# A minibinder on the small subunit of nitrite reductase

The surface this binder covers is a patch of strands and adjoining loops on the small subunit of bacterial nitrite reductase (NAD(P)H). It combines nonpolar side chains, exposed backbone and the positive charges of an arginine and a lysine. The binder has 72 residues in three helices.

Target sequence: MSALPVSPASTGWRAVCTRADLVAGSGVVALVDGQQIALFYLPDSPGQAVYALANKDPQSGANVIGRGIVGHLGGELVVASPMYKQHFRLRDGQCVEDATQVLRTWPARLQGDAVDILMD

Starting binder sequence: SYEANKRNAKSYIRSLVEISDGLPPEKRAGFFEDLIDILEDFYNDSTSPDRKQLYQLKIEAAEKELAKVKAQ

Predicted complex (target, then binder):
Amino acid sequence: MSALPVSPASTGWRAVCTRADLVAGSGVVALVDGQQIALFYLPDSPGQAVYALANKDPQSGANVIGRGIVGHLGGELVVASPMYKQHFRLRDGQCVEDATQVLRTWPARLQGDAVDILMD
Amino acid sequence: SYEANKRNAKSYIRSLVEISDGLPPEKRAGFFEDLIDILEDFYNDSTSPDRKQLYQLKIEAAEKELAKVKAQ
Repeated sequence: MSALPVSPASTGWRAVCTRADLVAGSGVVALVDGQQIALFYLPDSPGQAVYALANKDPQSGANVIGRGIVGHLGGELVVASPMYKQHFRLRDGQCVEDATQVLRTWPARLQGDAVDILMD
Repeated sequence: SYEANKRNAKSYIRSLVEISDGLPPEKRAGFFEDLIDILEDFYNDSTSPDRKQLYQLKIEAAEKELAKVKAQ
């Protein structure tokens, strides 16, 4: 029988929703301190199951990133914005097509039933 | 399952109709054409049969919406 995991109290981590709020393979949007944050849940991805990116598309100004299509491009996990056919890497928010555009990202994790993001 | 993926694909594409409805009418076909192109690229790049099925079902739903837009 393995020991129960021990999670130290983490400064800066904030629970923004629960595991039940997530949709596998897709994005949902949380409102955190007036800011819309798109959360992508990829339980089959090795290493990291949850990603947090800004919901606002930097080109259009529309809050649509959480409705983007998740897939792979050149071995990278990306979300495609539905507005302008641009792809953003989930791990760092970098636009594949335009090096001058980046979505803000936050570290995200599953902590028991909570979905946390690291805010500062 | 196939039936769950079919429902998910239809629901997903329907949710994007809200975005399309906010565009000028002349840009709506392009919106769905671009969406189909994205889905085709992800379909072609995937080696997972289950993921290919989901992308294909989303393509089919998007093609139906594109046909509606072109008929307007």

Helix 1 lies by the target loop carrying V64 and R67. Helix 2 crosses the target strands bearing I69, A80 and K85, and helix 3 reaches the backbone of target V70.

All structures and outcomes here are computed predictions, with no experiment behind them. Each mutant is made from, and compared with, the best design so far, called the template.

## The rim and the glycine loop

Q: Compare the L23Y mutant with the template: which is predicted to bind more tightly?

A: The template. L23, in the binder loop after helix 1, only grazes target M83. With tyrosine the binder cannot be placed reliably, so no contacts are available to explain the loss.

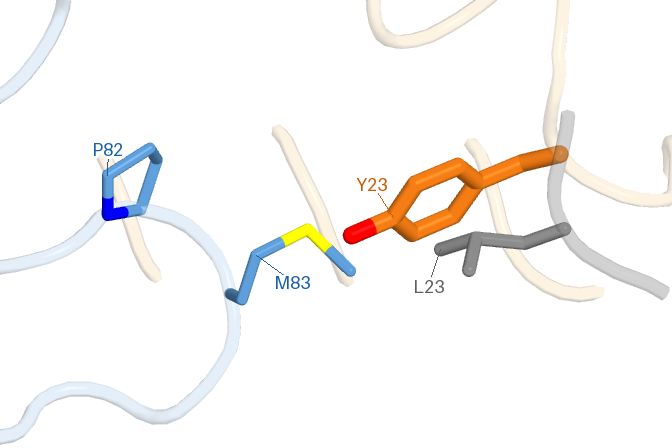
L23Y beside target P82 and M83, with the old side chain gray, the new one orange and target residues blue. Only one of the repeated predictions is pictured each time, with dashes for its possible hydrogen bonds; the text counts only contacts that most of the models share.

Q: Does D45E impair predicted binding?

A: No, it improves it greatly, and this mutant becomes the template. On helix 2, aspartate only brushes target H72, L73 and G74. Glutamate, one methylene longer, rests against them and hydrogen-bonds to the backbone of target G74 and G75. Glycines leave their backbone accessible, so the added reach plausibly helps, though it need not be the whole explanation.

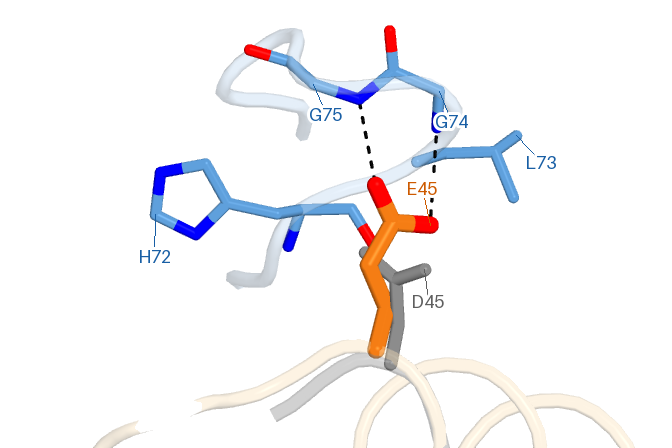
D45E beside target H72, L73, G74 and G75.

Q: Say we build in S15Y+E45S. Gain, loss, or no real change in modelled binding?

A: A large loss. On helix 1, S15 gives up a backbone hydrogen bond with target R67, and tyrosine lies against target V64 and R67. Binder Y12 and I19 also lose contacts with that arginine. Serine at 45 leaves the glycine loop and only skims target H72. Either replacement, or both, could be responsible.

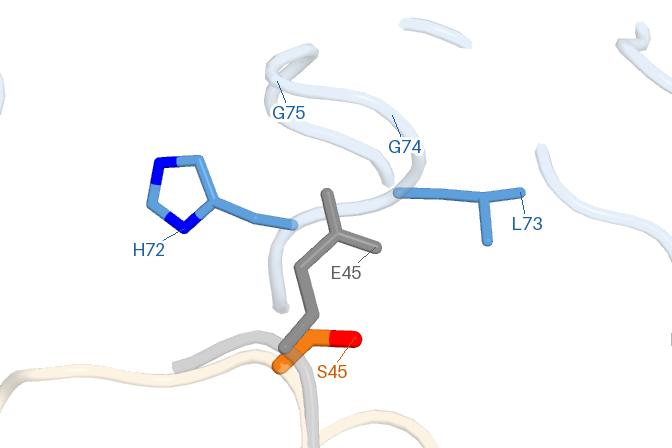
The E45S replacement beside target H72, L73, G74 and G75.

Q: True or false: D37S+E45D is predicted to outperform the template.

A: False, it falls far behind. On helix 2, serine at 37 turns a salt bridge with target K85 into a hydrogen bond, while aspartate at 45 again falls short of bonding to the glycine loop. The earlier comparison of aspartate and glutamate makes position 45 the likelier cause.

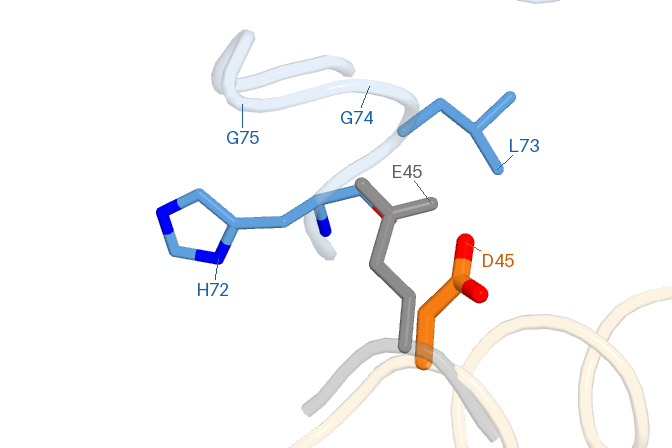
The E45D replacement beside target H72, L73, G74 and G75.

## Along the three helices

Q: Does Y12W make this a better binder in the predictions?

A: Yes, and it joins E45 in the template. Like tyrosine, tryptophan on helix 1 hydrogen-bonds to the backbone of target R67 and leans on target I69. The larger ring may cover this patch more fully. Its neighbors adjust too: binder N8 bonds to the backbone of target A24, L16 meets target P82 and E18 pairs with target R67, although L35 leaves target I69.

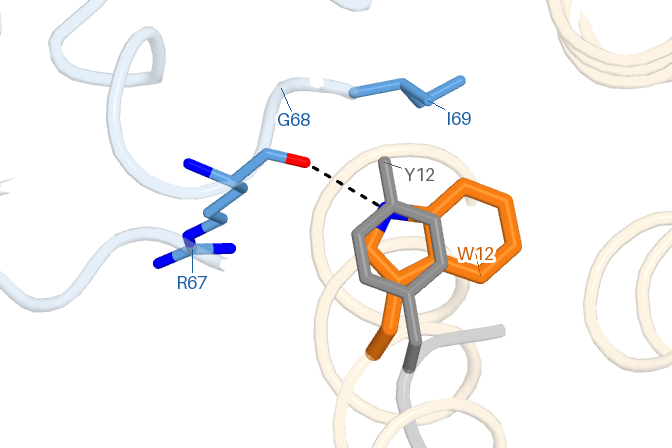
Y12W beside target R67, G68 and I69.

Q: Set K27D against the template: which is expected to hold the target more tightly?

A: Neither; they look equivalent. Position 27, early in helix 2, makes no lasting target contact with either side chain, which probably explains why reversing its charge is tolerated. Binder S15 loses its backbone bond to target R67 at no apparent cost.

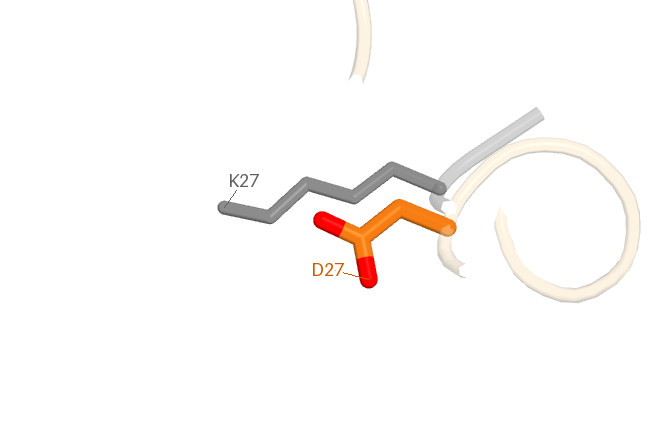
K27D, with no target residue near enough to be drawn.

Q: Does Y55V impair modelled binding?

A: Yes, severely. Tyrosine reaches from helix 3 to hydrogen-bond with the backbone of target V70, whereas valine makes no stable contact. A short side chain without a polar group presumably has no way to engage this exposed strand.

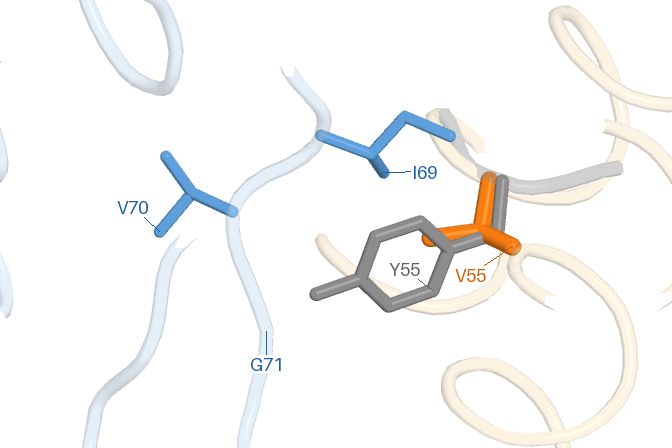
Y55V beside target I69, V70 and G71.

## Helix 1 and the target's arginine

Q: Say we put E18Q into the binder. Is the prediction a gain, a loss, or no real change?

A: No real change. E18 on helix 1 forms a salt bridge with target R67. Glutamine, similar in size but neutral, keeps no persistent contact. The bridge seems to be worth little, perhaps because water competes well for charges at an interface's edge.

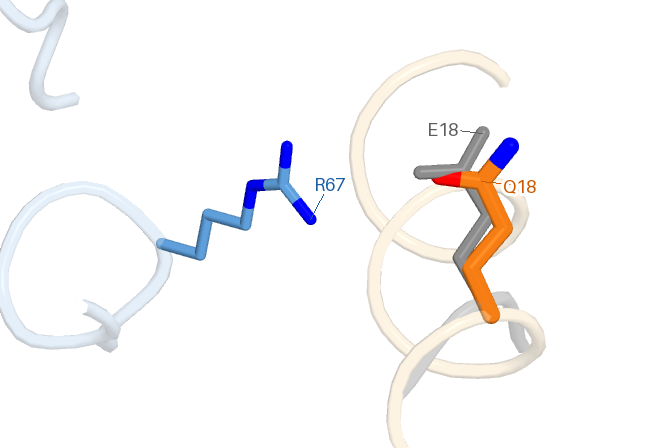
E18Q beside target R67.

Q: True or false: E18A would beat the template in computed binding.

A: False, the two tie, and the template keeps E18. Alanine removes most of the side chain along with the bridge to target R67. Together with the glutamine result, this suggests that neither charge nor length matters much here.

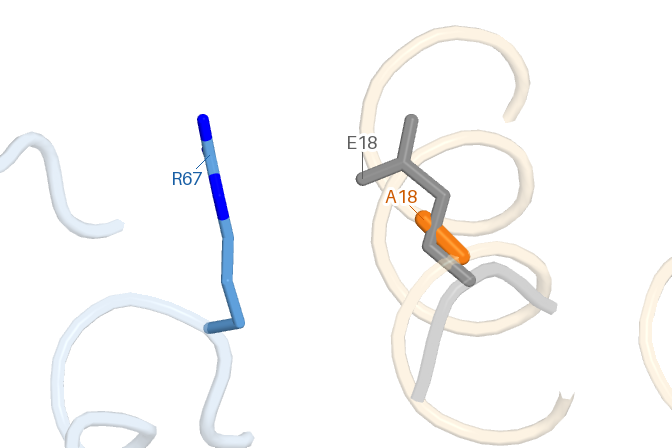
E18A beside target R67.

## The target's strands and their surroundings

Q: Is F42K predicted to make a better binder?

A: No, a far worse one. From helix 2, F42 nestles among target I69, V70, G71, H72, V78, A80 and H87. Lysine still lies against G71 and finds hydrogen bonds to H87 and the H72 backbone, but most of the packing is gone. Those bonds apparently cannot make up for exchanging an aromatic ring for a charge in a largely nonpolar site.

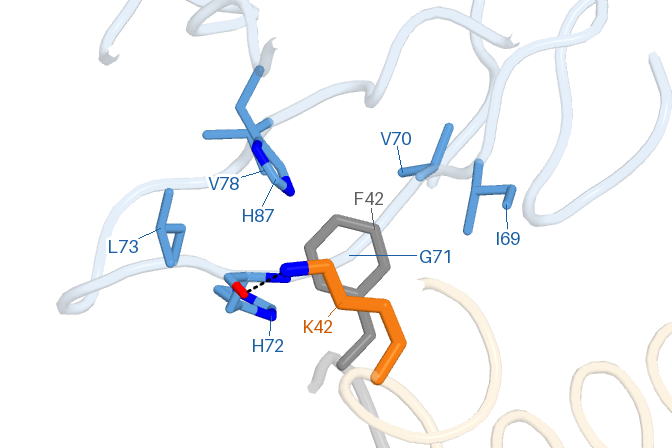
F42K among target I69, V70, G71, H72, L73, V78 and H87.

Q: Compare E45T with the template: which has the tighter predicted binding?

A: Neither; they come out about level, and E45 stays. Threonine only grazes target H72, giving up glutamate's packing and its bonds to the backbone of target G74 and G75. The contacts do not explain the tie. At least with W12 present, those bonds appear dispensable, so reach alone is an incomplete account of position 45.

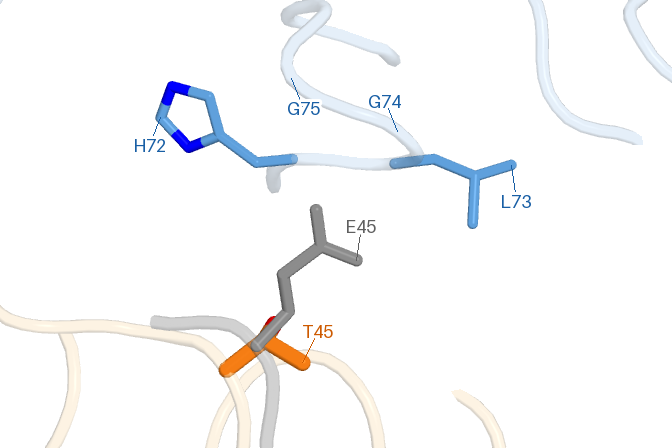
E45T beside target H72, L73, G74 and G75.

Q: Is L39W expected to impair binding?

A: Yes, heavily. L39 on helix 2 sits against target I69, and with tryptophan no dependable arrangement of the complex emerges. The ring may be too large for a space that fits leucine, although there are no contacts to confirm this.

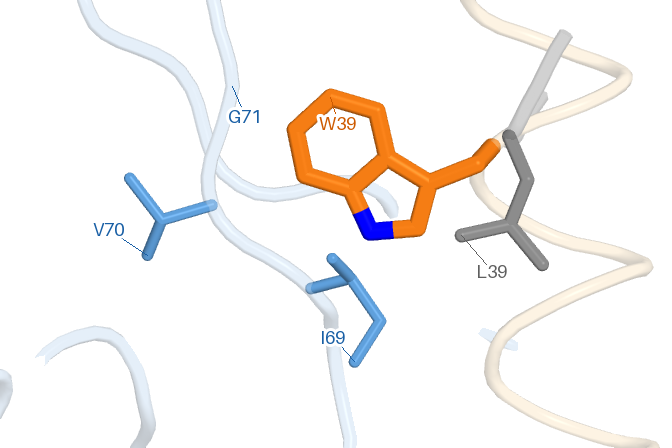
L39W beside target I69, V70 and G71.

Q: Suppose we introduce A67E. Gain, loss, or no real change in computed binding?

A: No real change. Binder position 67 lies late in helix 3, where neither alanine nor glutamate engages the target. The added charge is probably too distant to matter.

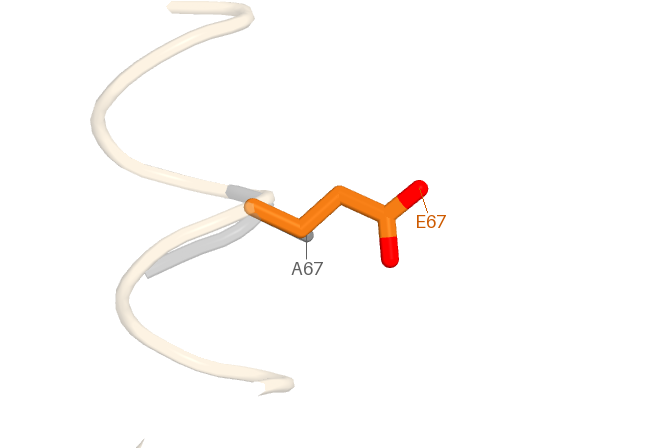
Binder replacement A67E, with no target residue close enough to show.

Q: True or false: D37Y would outdo the template in modelled binding.

A: False, they are about equal. Binder D37 forms a salt bridge with target K85, while tyrosine finds no lasting partner. This bridge also looks expendable, which supports the suspicion that position 45 drives the loss in D37S+E45D.

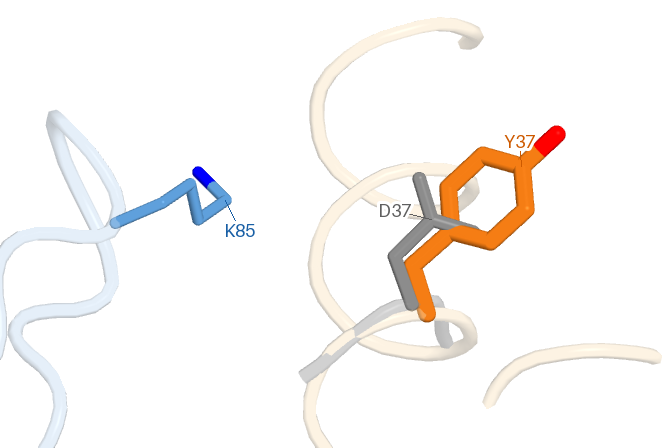
D37Y beside target K85.

Q: Does L39V give a better binder, by prediction?

A: No, a worse one. Valine touches target I69 just as leucine does, so the contact partner alone does not explain the drop. Valine is shorter and less comfortable in a helix, and may fill the space less well. With both a smaller and a larger residue losing, leucine seems a close fit.

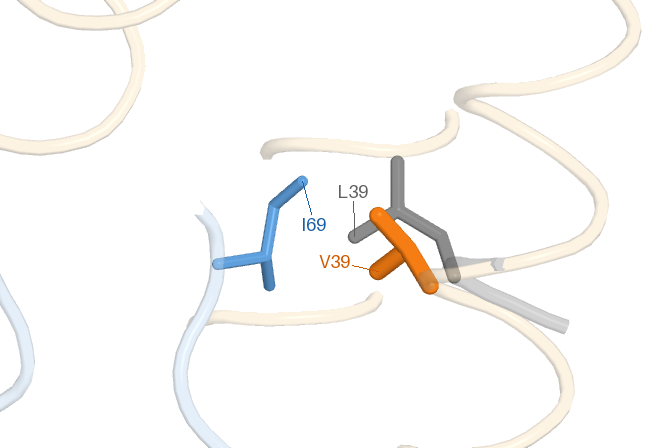
L39V beside target I69.

## The flanks of the interface

Q: Between I19D+E45F and the template, which is modelled to bind more tightly?

A: The template. I19 on helix 1 rests on target V64 and R67, and aspartate trades that packing for a salt bridge to R67. Phenylalanine at 45 lies against target H72, but its ring cannot hydrogen-bond to the glycine loop. The salt bridges from binder E18 and D37 also disappear. The loss cannot be assigned to either replacement alone.

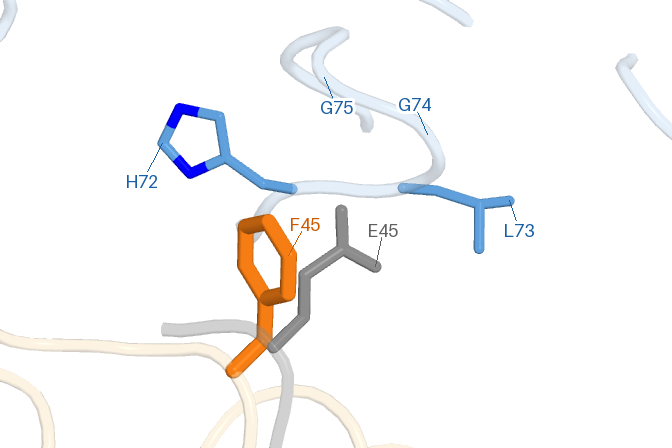
The E45F replacement beside target H72, L73, G74 and G75.

Q: Does S15D+R51M impair predicted binding?

A: No, it improves it, and both replacements enter the template. Aspartate at 15 stays against target R67 and exchanges a backbone hydrogen bond for a salt bridge, as binder E18 and I19 let go of that arginine. On helix 3, methionine at 51 drops arginine's bond to the backbone of target V70 and settles against target G25, while binder Y55 gains contact with target I69. The benefit could come from a better-placed charge, added nonpolar packing, or both.

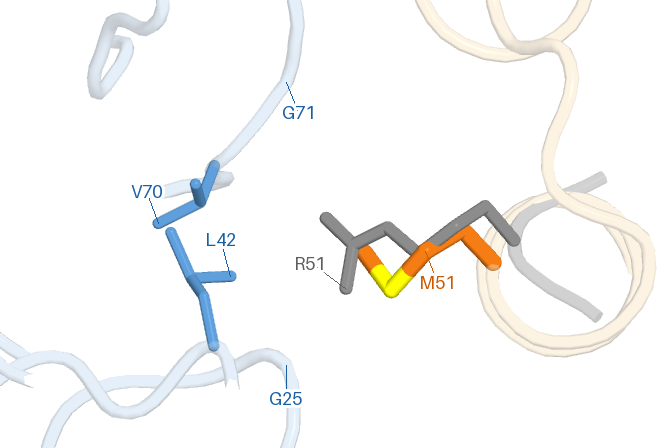
The R51M replacement beside target G25, L42, V70 and G71.

Q: Say we make F31I+Y55W. Should we expect a gain, a loss, or no real change?

A: A large predicted loss. In the template, F31 on helix 2 rests on target P82, and Y55 both touches target I69 and bonds to the V70 backbone. The mutant yields no trustworthy placement, so its contacts are unknown. Isoleucine lacks a flat ring to lay on proline, and tryptophan lacks tyrosine's hydroxyl, but their effects cannot be separated here.

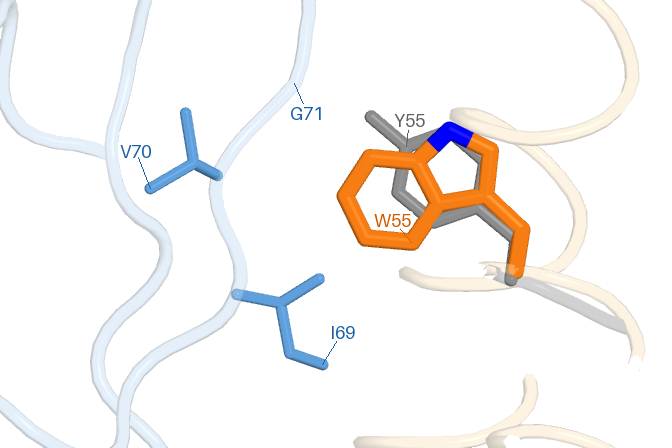
The Y55W replacement, with the mutant overlaid on the template's pose, beside target I69, V70 and G71.

## What this surface asks of a binder

The best design of the series carries Y12W+S15D+D45E+R51M. It is predicted to bind far better than the start, and its interface is modelled with confidence.

Final binder sequence: SYEANKRNAKSWIRDLVEISDGLPPEKRAGFFEDLIDILEDFYNESTSPDMKQLYQLKIEAAEKELAKVKAQ

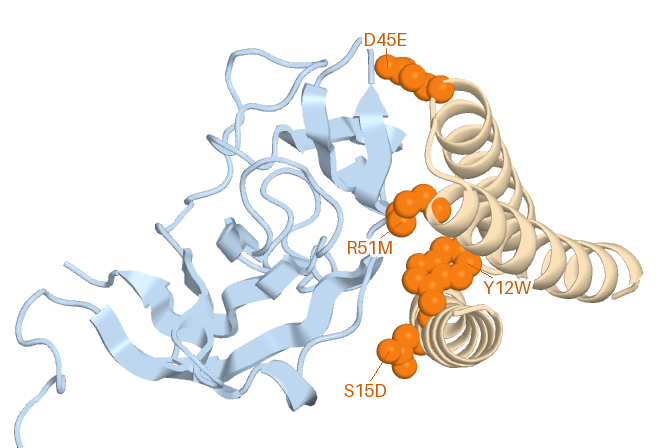
The whole final complex, with the target pale blue, the binder pale orange and side chains that differ from the start as orange spheres.

The predictions favor a closely fitted nonpolar center around target I69. On the binder, that means phenylalanine at 42 to span the strands, leucine at 39, and two aromatic residues that also hydrogen-bond to target backbone: tryptophan at 12 and tyrosine at 55.

Around that center, they favor glutamate over aspartate at binder position 45, although threonine does about as well as glutamate with W12 present. Aspartate at 15, facing target R67, and methionine at 51, facing target G25, are favored as a pair. The salt bridges from binder positions 18 and 37 appear optional, and positions 27 and 67 tolerate the charge changes tried.

The predictions argue against a charged lysine at 42, a short valine at 55, and either shrinking or enlarging the leucine at 39. On this surface, they reward preserving the central packing more than preserving the salt bridges at its edge.